# Designing a minibinder for a HIT family protein

Our target was a HIT family protein from Ktedonosporobacter rubrisoli.

Target sequence: MREKRPVDVAAYEKRVKEGSCFLCELVAGTNPHHLIYEDQSAIVFLNKYPVLYGYTLVAPREHREQATGDFTLEEYLRLQQLIYQVAEAIRQVVPTERLYILTLGSQQGNCHVHWHLAPLPPGVPYEHQQTAALDLSKGVLAVADEEMASLARSIRQAMERLRPSSSPSN

Starting binder: MTPDELIELAEQYMDPELRQQMGEKKFVMKAAGMSMDDIVQAAINALEVQIEENPDPEAEEVLEELKSLL

Every structure and binding outcome here was predicted by computer rather than measured.

## Round 1

We began with E5→A, K25→R and A42→R. The binder's E5, in helix 1, grazed target V7. K25, in helix 2, lay against target V51, L134 and L136 and hydrogen-bonded to Y55. A42, in helix 3, met target L136 and S137.

The predicted verdict was a large loss. The variant could not be placed reliably. Arginine may have crowded the surface around target L136, but no single change could be blamed.

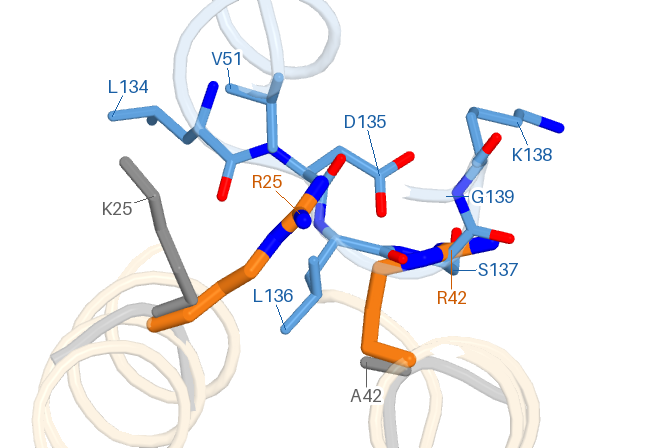
K25→R and A42→R are overlaid on the earlier pose near target V51, L136 and S137, with old side chains gray, new ones orange and target residues blue. These views use one predicted model apiece and draw its polar contacts as dashes; the text follows the consensus of the predictions, so the two can differ.

## Round 2

Next came M34→D, A42→L and V62→I. The binder's loop residue M34 touched target D135, A42 met target L136 and S137, and V62, in helix 4, had no lasting contact.

This variant gave a large loss in predicted affinity. Its position was uncertain, but repulsion from target D135 and excess bulk at binder position 42 were both plausible causes.

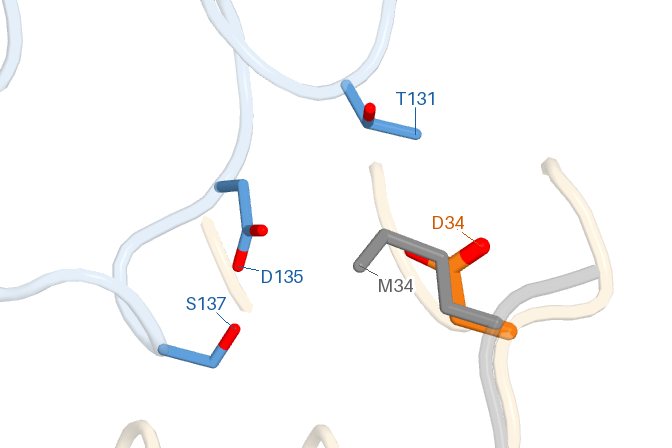
M34→D is overlaid on the earlier pose near target T131, D135 and S137.

## Round 3

D15→V changed a binder loop residue that hydrogen-bonded to target Y49.

With D15→V, modelled binding came out far weaker than for the working design. No dependable pose emerged. Valine's side chain cannot hydrogen-bond, so the starting interface may have relied on that link.

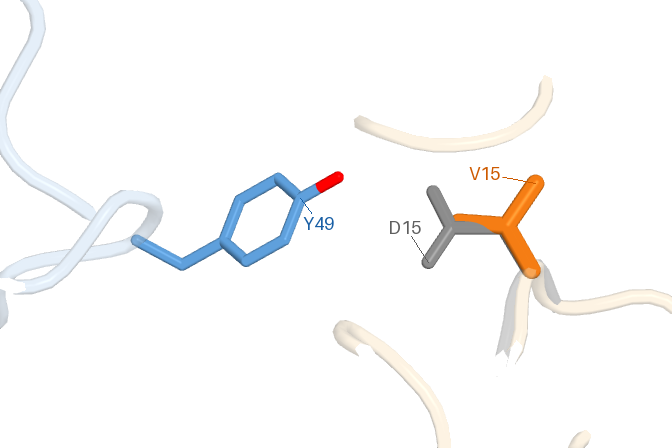
D15→V is overlaid on the earlier pose beside target Y49.

## Round 4

Then came E11→I, M29→A and V49→L, in binder helices 1, 2 and 3 respectively. E11 brushed target Y12, M29 touched target D135, and V49 rested against target Y49 and V140.

For this variant, predicted affinity fell relative to the working design. Without a trustworthy pose, the contacts offered no explanation.

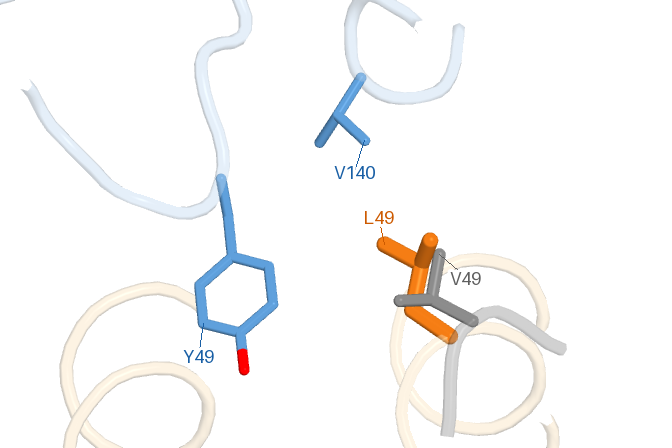
The binder's V49→L is shown with target Y49 and V140.

## Round 5

This round combined E5→K, L18→W and Q41→F. The binder's E5 grazed target V7, L18 in helix 2 leaned on target Y49, and Q41 in helix 3 met target S137.

The computed verdict was a heavy loss. Placement was unreliable. The new aromatic rings may have been too bulky, though neither was tested alone.

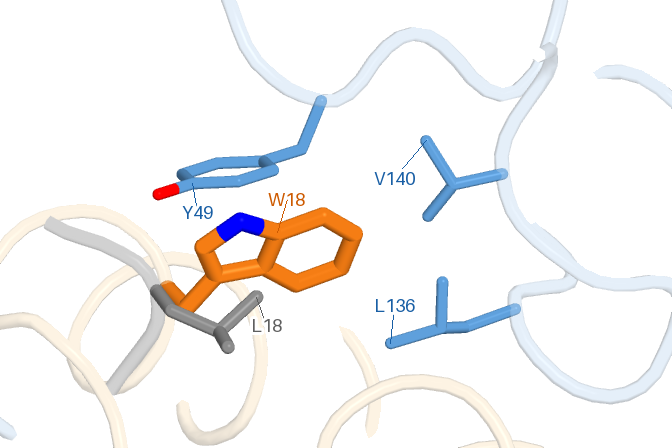
L18→W is overlaid on the earlier pose near target Y49, L136 and V140.

## Round 6

D15→L brought us back to the binder's loop and its hydrogen bond with target Y49.

This variant lost predicted affinity. It had no well-defined pose. Like valine, leucine removed a polar link that probably helped hold the starting arrangement.

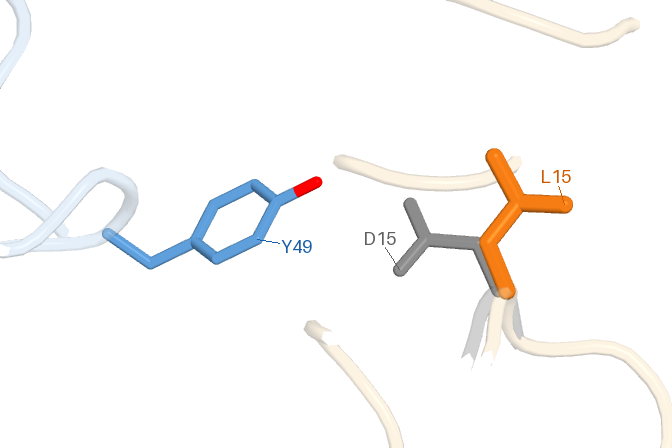
D15→L is overlaid on the earlier pose beside target Y49.

## Round 7

L18→I changed the binder's helix 2 leucine that leaned on target Y49.

With L18→I, predicted binding came out weaker than for the working design. The new contacts were uncertain. Since isoleucine is the same size but branches nearer the backbone, shape or helix preference may have mattered.

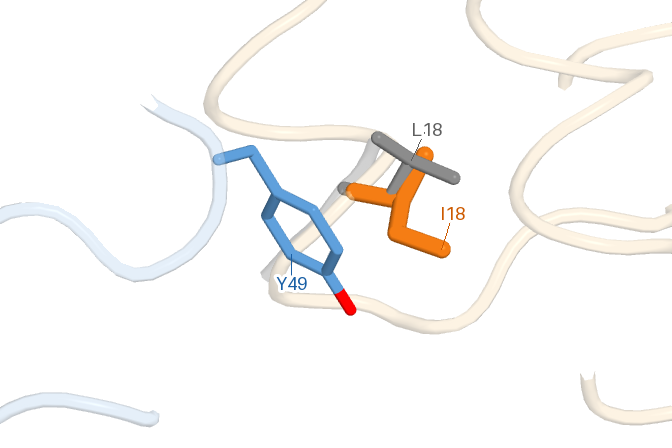
L18→I is overlaid on the earlier pose beside target Y49.

## Round 8

D38→F replaced an aspartate in binder helix 3 that only skimmed target S137.

For the D38→F variant, computed affinity fell. No reliable arrangement was found. Perhaps this polar edge offered a hydrophobic ring little shelter.

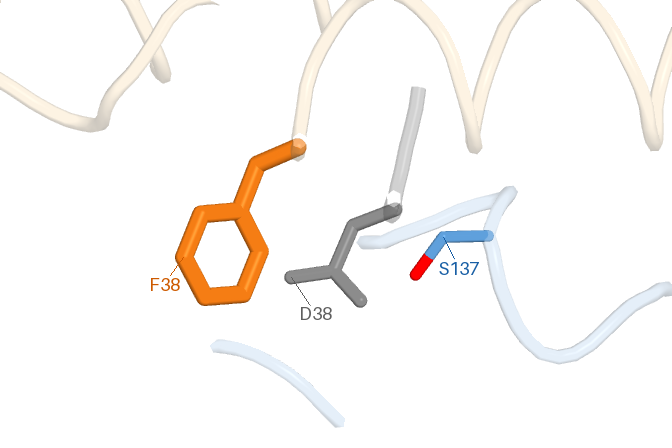
D38→F is shown with target S137.

## Round 9

Still on the starting sequence, we came to L6→A, D15→V and K25→S. The binder's L6, in helix 1, had no persistent contact. D15 hydrogen-bonded to target Y49, while K25 reached past target V51, L134 and L136 to bond with Y55.

The predicted verdict was a large gain, and all three changes entered the working design. The binder shifted. Its S25 nestled against target L136 and hydrogen-bonded to the backbone of L134 and L136. Binder M22 gained contact with target L136, and M34 left target D135. V15 only grazed target Y49, and A6 made no steady contact.

Remember that D15→V alone had fared badly. The short serine plausibly let helix 2 settle against the target backbone, making the old loop bond dispensable. But K25→S was never isolated, and L6→A may have contributed.

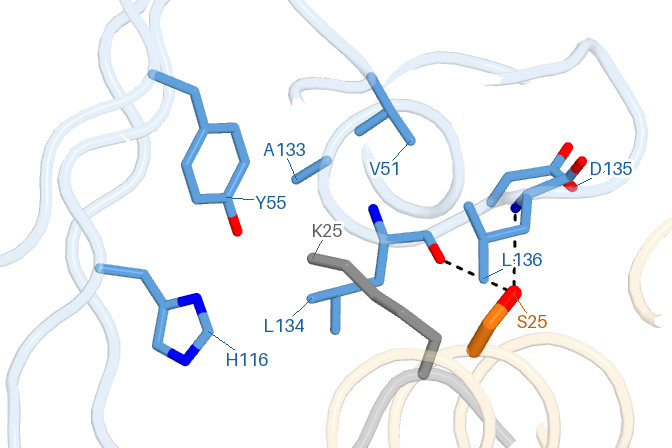
K25→S is shown with target V51, Y55, L134 and L136.

## Round 10

Next were E17→P, E24→K and D38→Y. In binder helix 2, E17 touched target F22, H33, K48 and Y49, hydrogen-bonding to H33, while E24 lay against target L104 and bonded to H116. D38 skimmed target S137.

This variant showed a steep loss in predicted affinity. Its pose was unresolved. Removing both glutamates from their histidine partners was a likely cause, though the three effects could not be separated.

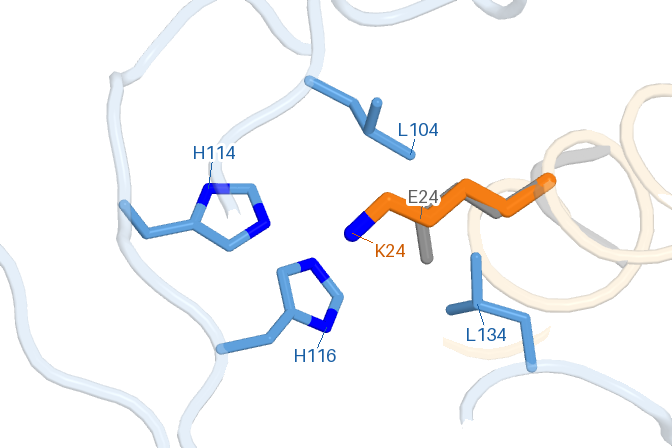
E24→K is overlaid on the earlier pose near target L104, H114 and H116.

## Round 11

Here the changes were E17→W, Q41→Y and N45→K. The binder's E17 bonded to target H33, and Q41 met target S137. N45, in helix 3, touched target G139 and hydrogen-bonded to the backbone of L136 and S137.

With these changes, modelled binding came out far weaker than for the working design. No convincing placement emerged. The larger side chains may have disrupted hydrogen bonds on two helices at once.

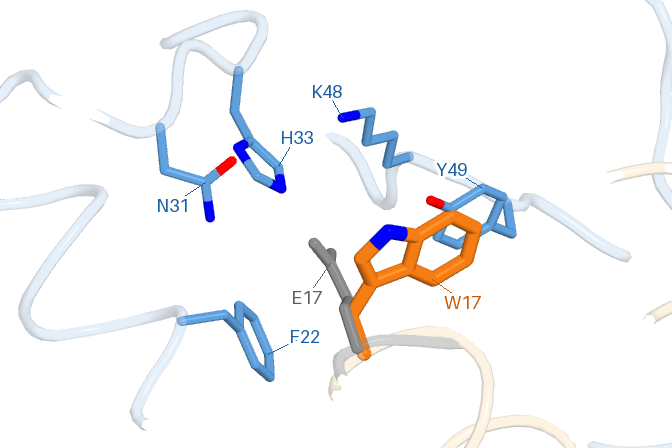
E17→W is overlaid on the earlier pose near target F22, H33, K48 and Y49.

## Round 12

E17→K changed only the binder glutamate that sat among target F22, H33, K48 and Y49.

For the E17→K variant, predicted affinity fell sharply. The pose was uncertain, but lysine probably sacrificed the bond to target H33 while bringing positive charge near target K48.

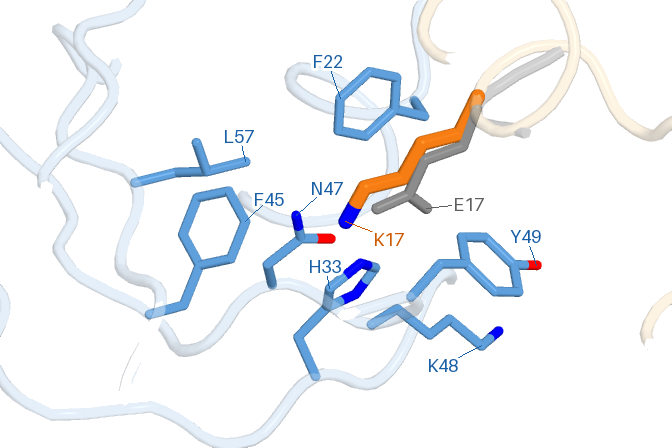
E17→K is overlaid on the earlier pose near target F22, H33, K48 and Y49.

## Round 13

Q20→A shortened a residue in binder helix 2 that rested on target N110 and hydrogen-bonded to N110 and H114.

The computed verdict was a gain, and the change joined the working design. A20 still touched target N110, but the glutamine's hydrogen bonds disappeared, as did the one from binder E24 to target H116. The contacts therefore did not explain the gain. Alanine may have steadied the helix or spared the cost of immobilizing a flexible side chain.

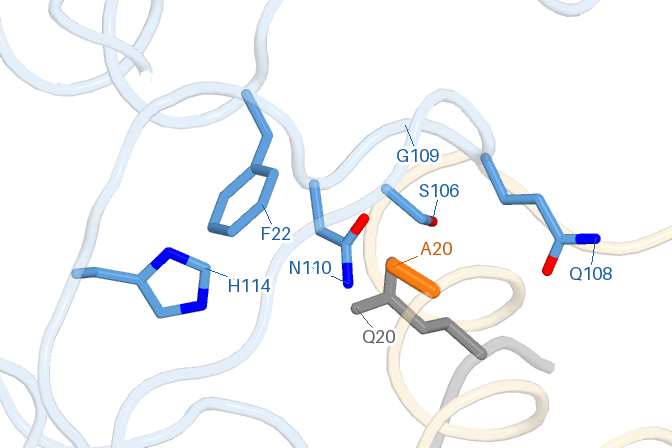
Q20→A is shown with target F22, N110 and H114.

## Round 14

S25→E replaced the binder serine that touched target L136 and bonded to the backbone of L134 and L136.

This variant gave a large loss in predicted affinity. E25 kept the backbone bond to target L136, lost the one to L134, and lay against D135 and L136. The pose shifted, bringing binder E17, A20 and E24 into contact with target K48, F22 and H114 respectively. Meanwhile, binder Q21, F27 and V28 lost their packing against target Y49, L104 and L134. A longer, negative side chain beside target D135 probably pushed the helix out of place.

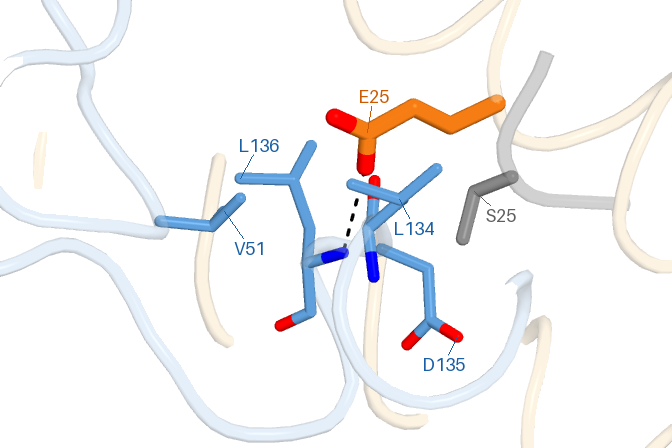
S25→E is shown with target V51, L134, D135 and L136.

## Round 15

E8→Q neutralized a residue in binder helix 1 with no regular target contact.

With E8→Q, predicted binding came out weaker than for the working design. Q8 now touched target Y12, which did not account for the decline.

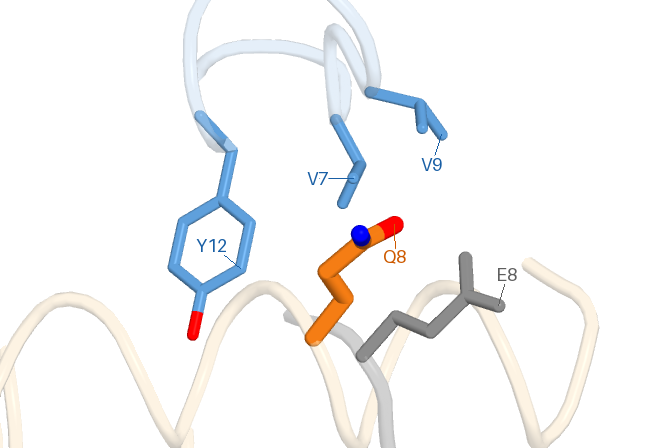
E8→Q is shown with target V7, V9 and Y12.

## Round 16

Then came E8→H, P16→Y and Q21→R. Neither the binder's E8 nor P16, in helix 2, steadily touched the target. Q21, further along that helix, lay against target Y49 and hydrogen-bonded to its backbone.

For this variant, computed affinity fell steeply. It could not be positioned with confidence. Arginine may have broken the backbone bond, or replacing proline may have altered the start of the helix.

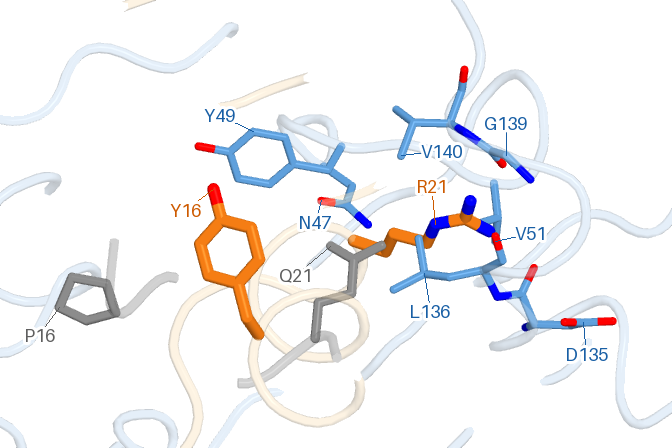
Q21→R and P16→Y are overlaid on the earlier pose near target N47, Y49 and V51.

## Round 17

This round combined A6→L, E11→M and V49→T. The binder's A6 and E11, in helix 1, had no lasting contacts, while V49 rested against target Y49 and V140.

The predicted verdict was a large loss. T49 kept target Y49 but lost V140, and L6 and M11 made no steady contacts. Binder A20 gained target G109, while E24 traded its hydrogen bond with target N110 for one with H114. Polar threonine may have suited the hydrophobic patch poorly, though the helix 1 changes could have acted through the binder's fold.

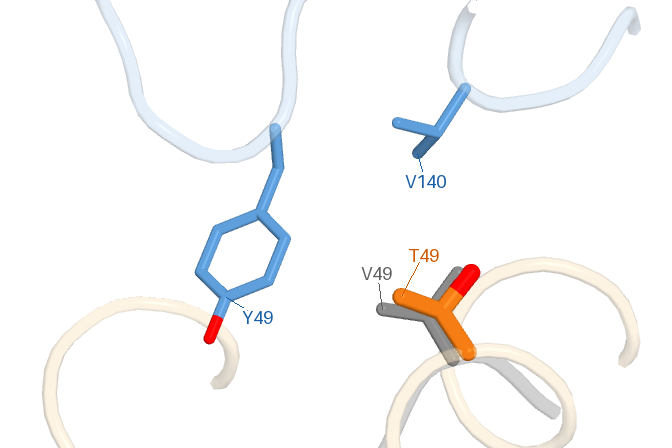
The binder's V49→T is shown with target Y49 and V140.

## What the predictions favored

The best design came from round 13. It carried L6→A, D15→V, Q20→A and K25→S, had a confidently modelled interface, and was predicted to bind far better than the start.

Final sequence: MTPDEAIELAEQYMVPELRAQMGESKFVMKAAGMSMDDIVQAAINALEVQIEENPDPEAEEVLEELKSLL

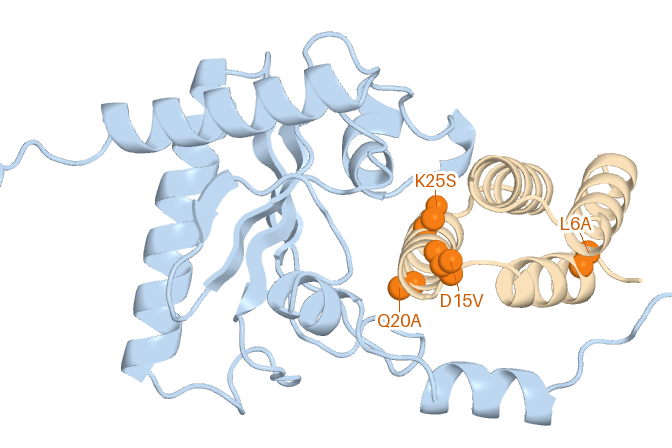
The whole final complex shows the target in pale blue and the binder in pale orange, with side chains that differ from the start as orange spheres.

So what did this target want? Binder helix 2 carried most of the interface. The predictions favored glutamate at 17 for target H33, leucine at 18 against target Y49, alanine at 20 beside target N110, and a small hydrogen-bonding serine at 25 for the backbone of target L134 and L136. The best design also kept polar Q21 and E24, bonded to target Y49 and N110, and hydrophobic M22, F27 and V28 against target L136, L104 and L134.

On binder helix 3, the favored design kept a small A42, an N45 bonded to the target backbone, and a hydrophobic V49, although these were only changed in combinations.

The predictions argued against lysine at binder position 17, isoleucine at 18, glutamate at 25 and phenylalanine at 38, and more tentatively against bulk at 42. They also warned against judging a change in only one setting, since D15→V fared badly alone yet belonged to the best design.